# Side-chain recognition between a nanobody and a Bacteroidota ester cyclase

Target, an ester cyclase from Bacteroidota (possibly one domain of it): MKKPLLYLLPLASILWSCGGHDPEHDKMMAEHRTMLAADSARHAGMEQMKQAAQRFYDMWMAGKTDGMEEIVGEKFMSHNPIPGITSTGIQQLKDMIALSSSTFTENKVEDMNMTADGDRVIAHYRWKAVNTGSMGEGMPATNKPIDVYSVDILRFENGKVVEHWGYLEEMKMMQQLGMMPGEDPAAKH

Starting nanobody: QVQLQESGGGLVQPGGSLRLSCAASGFTVRDYVMSWVRQAPGEGREWVSTISRGVGNTYYADSVEGRFTIARDNVKNTLYLLMDSLKSDDTAVYYCARISGAGLPSPQMYWGQGTQVTVSS

Computed backbone of the complex, before any changes:
Amino acid sequence: MKKPLLYLLPLASILWSCGGHDPEHDKMMAEHRTMLAADSARHAGMEQMKQAAQRFYDMWMAGKTDGMEEIVGEKFMSHNPIPGITSTGIQQLKDMIALSSSTFTENKVEDMNMTADGDRVIAHYRWKAVNTGSMGEGMPATNKPIDVYSVDILRFENGKVVEHWGYLEEMKMMQQLGMMPGEDPAAKH
Amino acid sequence: QVQLQESGGGLVQPGGSLRLSCAASGFTVRDYVMSWVRQAPGEGREWVSTISRGVGNTYYADSVEGRFTIARDNVKNTLYLLMDSLKSDDTAVYYCARISGAGLPSPQMYWGQGTQVTVSS
Repeated sequence: MKKPLLYLLPLASILWSCGGHDPEHDKMMAEHRTMLAADSARHAGMEQMKQAAQRFYDMWMAGKTDGMEEIVGEKFMSHNPIPGITSTGIQQLKDMIALSSSTFTENKVEDMNMTADGDRVIAHYRWKAVNTGSMGEGMPATNKPIDVYSVDILRFENGKVVEHWGYLEEMKMMQQLGMMPGEDPAAKH
Repeated sequence: QVQLQESGGGLVQPGGSLRLSCAASGFTVRDYVMSWVRQAPGEGREWVSTISRGVGNTYYADSVEGRFTIARDNVKNTLYLLMDSLKSDDTAVYYCARISGAGLPSPQMYWGQGTQVTVSS
């Protein structure tokens, strides 16, 4: 009695395209990766604008304009210029900062919230300061604190600020400075 | 260039009325907080009235409430102060003021040249 004839068959005869290669699936995955890369680049660009905007406010709070050309374009324009400043471009902004620093001291920016979309940053923040300089002819310093919210829109070109719109709680500020009646909650502790 | 030009002042008897105008150029009046302030001889400036931007809520000093009305004409880009029941204490130079709404930490007030109101007693 004989015989064991037992082979292990070679195994792999296979013809398979394992992994289910679907050319349409591969195309969709490639398109998905391209979209993710573009989205990542857009997000990085928005973060760069917010960083430039933060430097902008840091310089403003310090009353310093050295190096501002790194983050502000030469042809800068504000839609809310301070009356009496006749300079243009980045020099207008430098003159606005100089005047602000002579009017308000002890500047703090708190509760900063920046939203970037497209070529714009919206900055919403709380500004605290003390009015230690004249606000114009016949308006001597009040030496009163202010505590108000502000919103700015900054438009960017080539990584630099070129346009500005801004608004703040002017009525509340007037009340805090004693220039109209009403609540004065800012620094009364 | 931002400019404010006040007009409409003059001599008036007690109980009389005047309308002051403030013609604005270089900006849109509706977009800013606008005020009237006054300065009597030998005194500092006194706030009179304010109108908010946009919807135009109005505010008055106690000394003028019920007698004065602040208004604006967005077509003419002009601010008004309608003054009724004038008293000798209302004698002053009246200034139109734009409150700077720059947003940036840079609030400034801008004044016109003023217009004289004299109430003879």

The site combined an aromatic pocket, lined by target Y57, W60, Y125 and W127, with a loop at N80 to P83 and a methionine-rich surface that included M139, M171, M174, M179 and M180. The binder's CDR3 reached into the pocket, while CDR1, CDR2 and the framework met the surrounding surface. Residues are numbered sequentially along each chain, without an antibody numbering scheme.

All structures and effects on binding were computed rather than measured. Each step mutated the best design so far, the incumbent, and was compared with it.

## CDR3 and the borders of the pocket

After S106Q, the modelled interface was plausibly as stable as before. In this CDR3 position, glutamine rested against target W60 and I82 as serine had, so its extra length found no new partner. Binder R98 lost its hydrogen bond to the backbone of target P81. The starting design remained the incumbent.

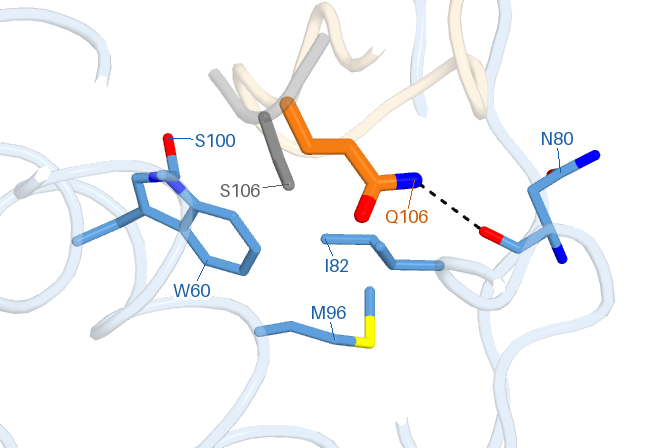
S106Q beside target W60, I82 and M96, with the old side chain gray, the new one orange and target residues blue. In every panel, a dashed line is a polar contact in that particular model; some don't hold up in repeat predictions, and the text doesn't count them.

For T50F/S100Y, predicted binding showed a loss relative to the incumbent. In CDR2, F50 kept threonine's contact with target M171 and added M180. In CDR3, where serine had only grazed target E170, Y100 hydrogen-bonded to N80 and lay along N80 to I82. Binder G101 gained a backbone hydrogen bond to target E170, but binder V33 left target M171 and the R98 bond was lost. Neither mutation could be blamed alone, and both were dropped.

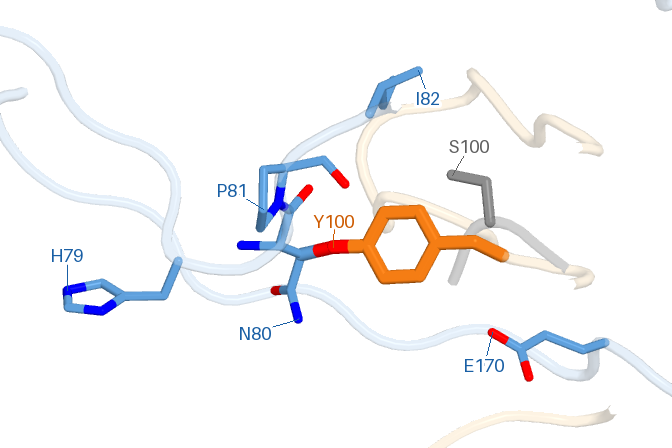
S100Y with target N80, P81, I82 and E170.

The M109D variant was predicted to engage the target far less strongly than the incumbent. This CDR3 methionine had lain against target M179, and the aspartate variant could not be placed reliably. A charge is costly to bury among nonpolar groups, which may explain the result. Methionine stayed.

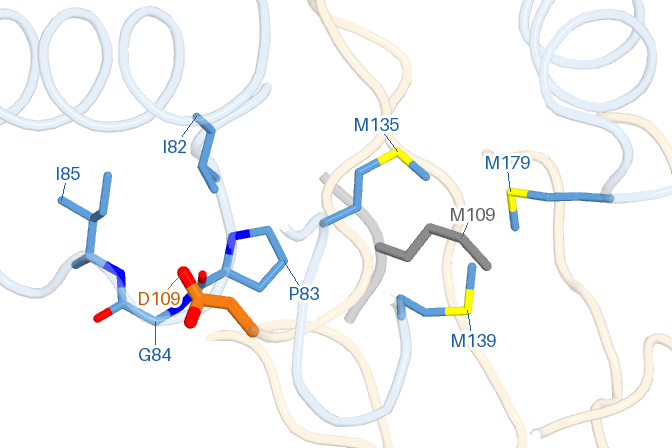
M109D, with the variant laid onto the earlier design's pose, near target I82, M135, M139 and M179.

## The tip of CDR3

A102Y probably made no difference to computed binding. Alanine's backbone hydrogen bond to target H164 gave way to bonds with the backbone of N80 and P81 and packing against N80 and I82. Framework R45 lost its bond to the backbone of target E137. The exchange appeared to be even, and it was not kept.

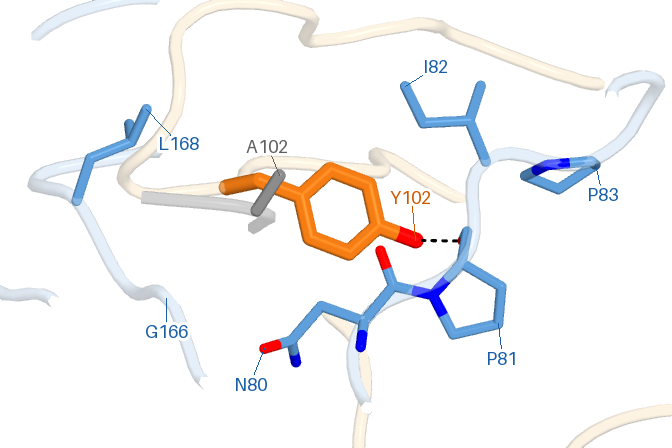
A102Y with target N80, P81 and I82.

Predicted binding after A102S also remained comparable. Serine preserved the backbone bond to target H164, its hydroxyl added no contact, and the binder's R45 bond again disappeared. Position 102 seemed indifferent to side-chain size, and alanine was retained.

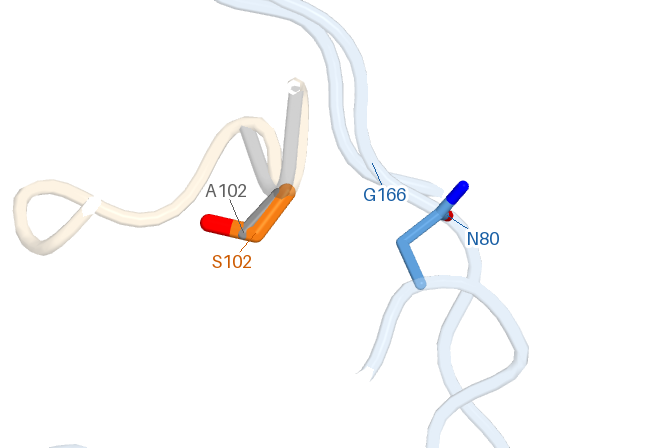
A102S with target N80 and G166.

Introducing G103W lowered the binder's predicted affinity. The glycine backbone had bonded to target Y125 and S150, whereas tryptophan bonded to S78 and touched N80, L93, M96, H164 and G166. The neighbouring binder L104 lost its packing against target D152 and H164, suggesting that the bulky ring disturbed the seating of the loop. The mutation was discarded.

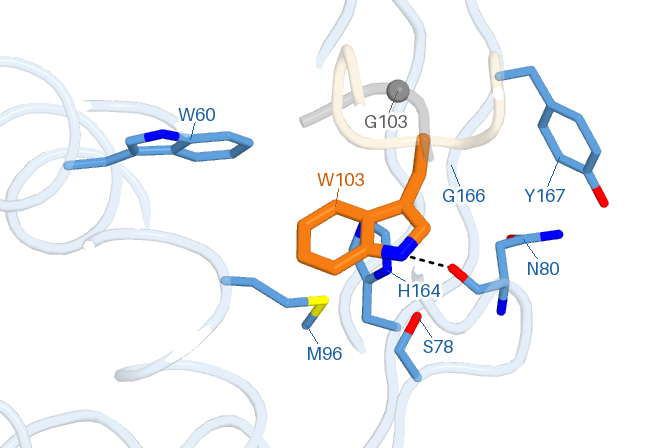
G103W with target S78, N80, M96, H164 and G166.

After P105V, the modelled interface was plausibly more stable. Proline had contacted target W60, M61 and W127, with backbone bonds to target W60 and S100. Valine instead sat among W60, I82 and M96, a nonpolar group suited to its branched side chain. Binder L104 left target D152, reached Y57 and gained a backbone bond to Y125. Removing the proline ring may have let the loop settle differently. This variant became the incumbent.

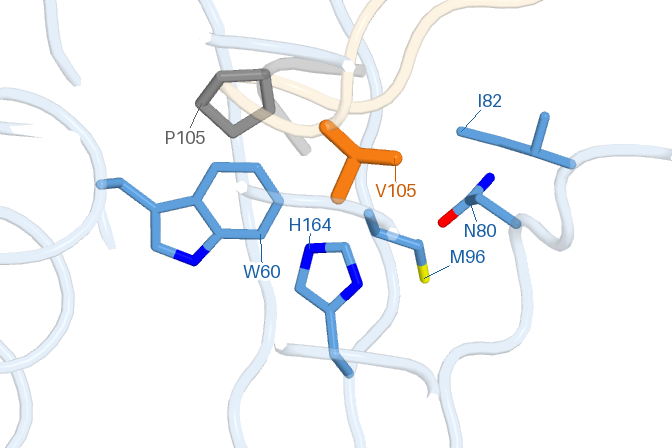
P105V, with the old binder laid onto the new pose, near target W60, I82 and M96.

For L104Y, predicted binding showed a large loss relative to the new incumbent. Leucine had nestled among target Y57, W60, V109 and W127, with backbone bonds to target S100 and Y125. Tyrosine touched Y57, W60, Y125 and W127 but made neither bond. The pocket apparently suited leucine's shape better than a longer, polar-tipped ring, and leucine stayed.

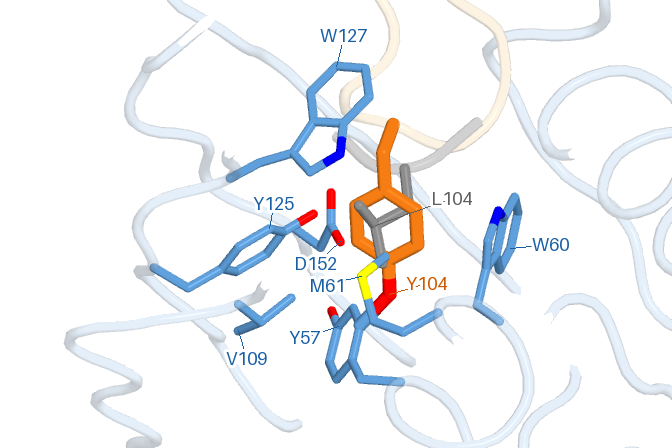
L104Y among target Y57, W60, Y125 and W127.

## The methionine-rich surface and the target loop

The G101F/M109P variant was predicted to engage the target far more strongly than the incumbent. Glycine had scarcely reached target G166 to L168, whereas F101 covered L168, E170 and M174 and made a backbone bond to N80. P109 kept methionine's contact with target M139 but gave up M179 and a backbone bond to M135.

The pose shifted, bringing binder V33 onto target M174 and binder W47 onto target M139. Filling the space beside position 101 was a plausible source of the gain, but proline could also have shaped the loop, and neither mutation was tested alone. Both joined P105V in the incumbent.

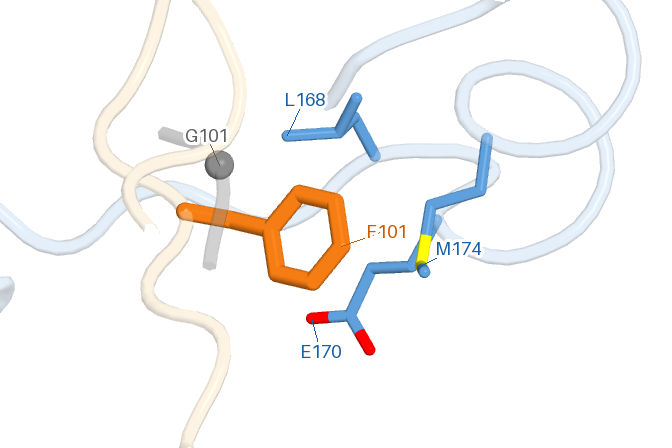
G101F with target L168, E170 and M174.

Y32W/Y59W probably impaired computed binding. In CDR1, W32 leaned on target P81, which tyrosine had only brushed. In CDR2, W59 retained tyrosine's partners, target M171 and M180. Binder S100 gained a bond to the backbone of target P81. These contacts did not explain the loss, and the pair was dropped.

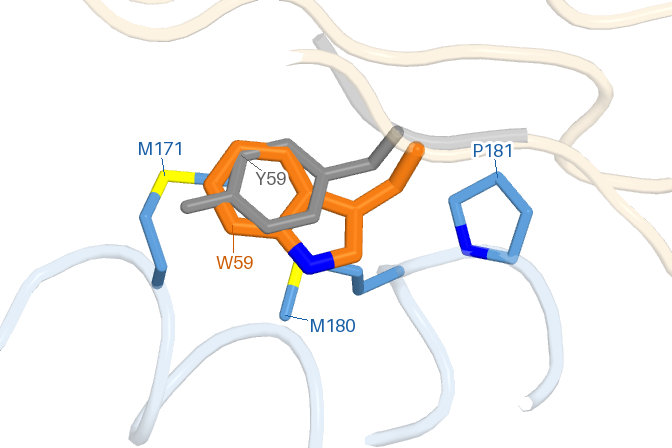
Y59W with target M171, M180 and P181.

Predicted binding after Q108T remained comparable. In CDR3, threonine kept glutamine's contact with target I82 and added P83, while binder S100 bonded to the backbone of target P81. Extra contact with this loop brought no evident benefit, so the incumbent stood.

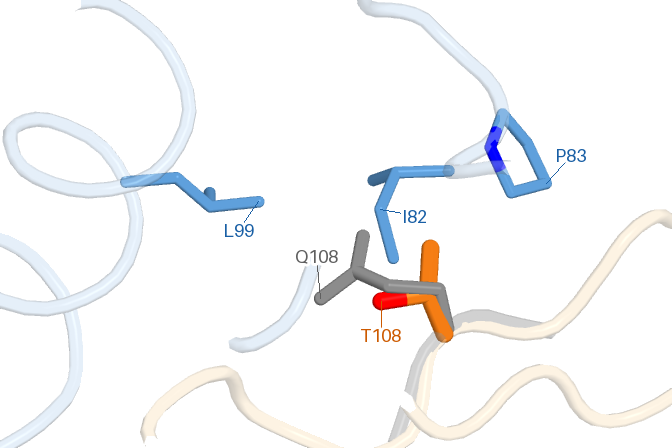
Q108T with target I82, P83 and L99.

## The aromatic pocket and its adjoining strands

Introducing L104I sharply lowered predicted affinity. Isoleucine kept leucine's contacts with target Y57, W60, Y125 and W127 and its backbone bond to target S100. It added a bond to Y125 but lost M61. The pose shifted, and although the framework gained some contacts, binder F101 lost its hold on target N80 and E170. Branching next to the backbone may have changed how the whole loop sat. As with tyrosine, shape seemed decisive, and leucine was retained.

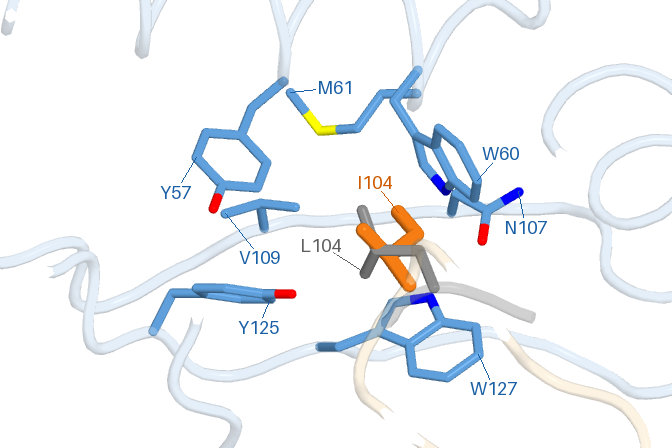
L104I among target Y57, W60, M61, Y125 and W127.

After G103P, the modelled interface was plausibly more stable. Glycine by now made only glancing contact with target W127, D152 and L168. Proline fitted against the strand residues S150, D152, G166, Y167 and L168, although binder A102 lost touch with target I82. The compact ring may have filled a shallow space while stiffening the turn. G103P was carried into the incumbent.

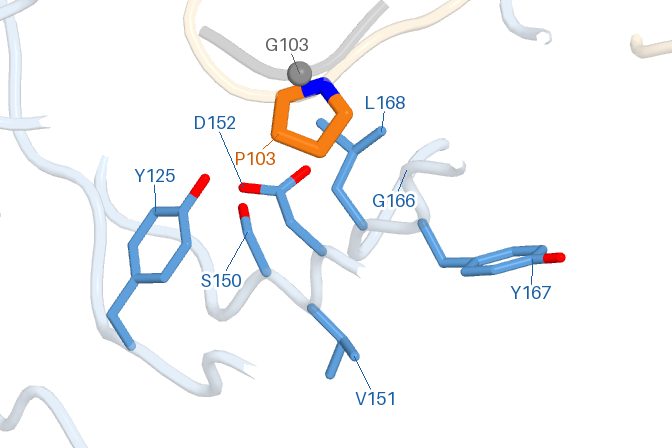
G103P with target S150, D152, G166, Y167 and L168.

## The outer rim and the approach to the pocket

For Y59W alone, predicted binding showed parity with the incumbent. Tryptophan kept target M171 and M180, extended to P181 and P185, and bonded to the backbone of E183. Binder F101, however, lost target L168. Tyrosine stayed. The result cast suspicion on Y32W in the earlier pair, though the incumbent had changed in between.

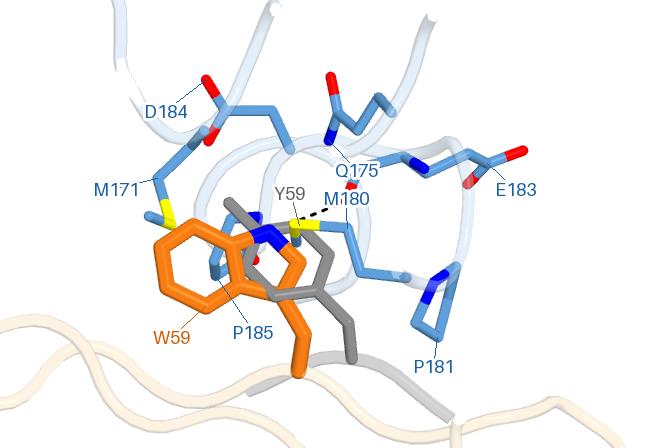
Y59W with target M171, M180, P181, E183 and P185.

The P103Y variant was predicted to engage the target less strongly than the incumbent. Of proline's partners, tyrosine kept only target D152, turning instead to F56, L93, M96 and H164. Binder F101 lost its backbone bond to target N80, and binder S52 left target M171. Like tryptophan before it, a large aromatic residue here seemed to displace other parts of the binder. Proline was kept.

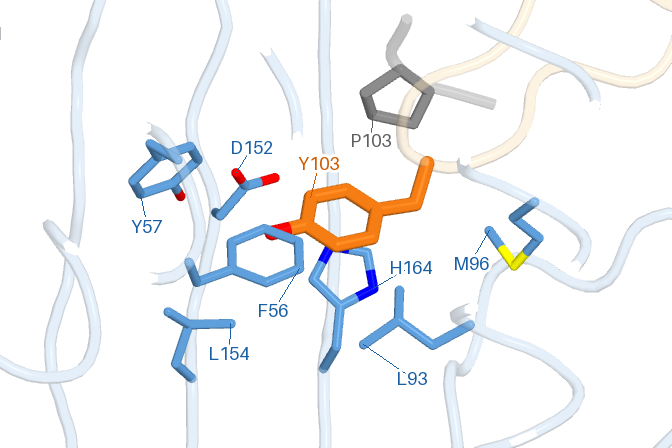
P103Y, with the old binder laid onto the new pose, near target F56, L93, M96, D152 and H164.

Y59D/A102T probably left computed binding unchanged. D59 held target M180 but not M171, and T102 touched target N80 as alanine had. Elsewhere, binder Y32 gained target P81, while binder V33, L104 and Q108 lost target M174, Y125 and L99, respectively. The result fitted the tolerance already seen at both positions, and neither mutation was adopted.

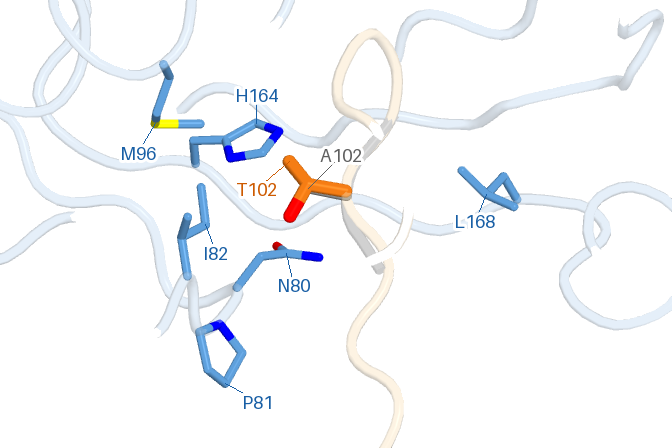
A102T with target N80, P81 and I82.

Predicted binding after V33N/F101W deteriorated. In CDR1, valine had touched target M171 and M174, whereas asparagine kept M171 and bonded to E170. W101 preserved phenylalanine's contacts and added target M173, while binder S52 lost target M171. A polar amide beside the methionines, or crowding by the larger ring, could have been responsible, but the step did not separate them. The incumbent was unchanged.

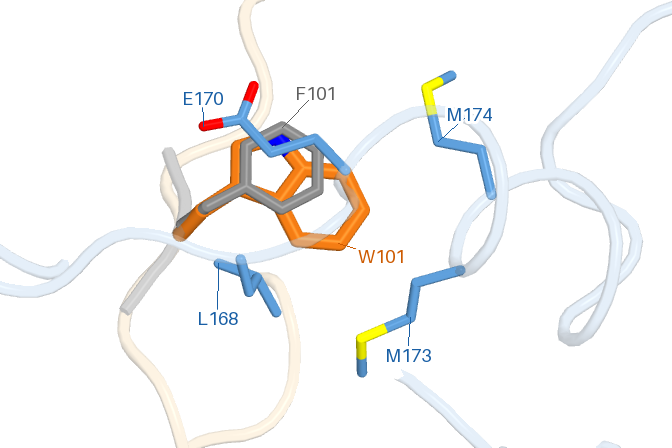
F101W with target L168, E170, M173 and M174.

## The interface as a whole

The best design carried G101F/G103P/P105V/M109P, all in CDR3. Its predicted binding was far better than that of the start, and its interface was modelled with confidence.

Final nanobody: QVQLQESGGGLVQPGGSLRLSCAASGFTVRDYVMSWVRQAPGEGREWVSTISRGVGNTYYADSVEGRFTIARDNVKNTLYLLMDSLKSDDTAVYYCARISFAPLVSPQPYWGQGTQVTVSS

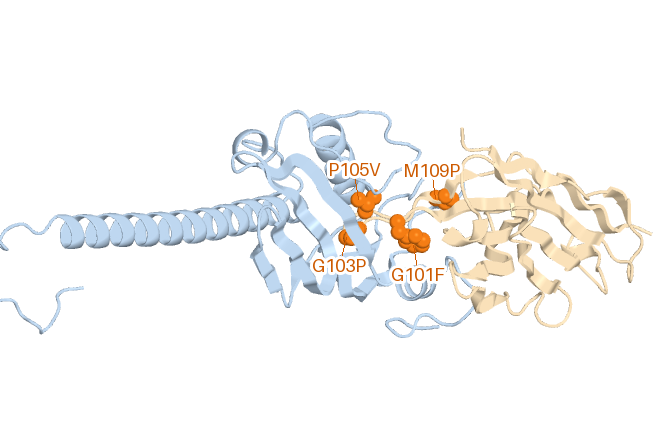
The final complex, with the target pale blue, the binder pale orange and the side chains that differ from the start as orange spheres.

The predictions favored a nonpolar, closely fitted CDR3 tip: a compact proline at binder position 103 against the target's strands, leucine at 104 in the aromatic pocket, and valine at 105 against target W60, M96 and L99. They also favored binder F101 and P109 as a pair, the first on target L168, E170 and M174 and the second on M139. Around this core, binder V33, W47, Y59, I99 and W111 covered target methionines, and binder R53 formed a salt bridge with target E170.

Binder positions 59, 102, 106 and 108 accepted substitutions without predicted gain, while T50F/S100Y, Y32W/Y59W and V33N/F101W were disfavored as pairs. The clearest things to avoid were large aromatics at 103, tyrosine or isoleucine at 104, and aspartate at 109. Added contacts were often not enough, and the predictions appeared to favor side chains that filled their own space while leaving L104 well seated in the pocket.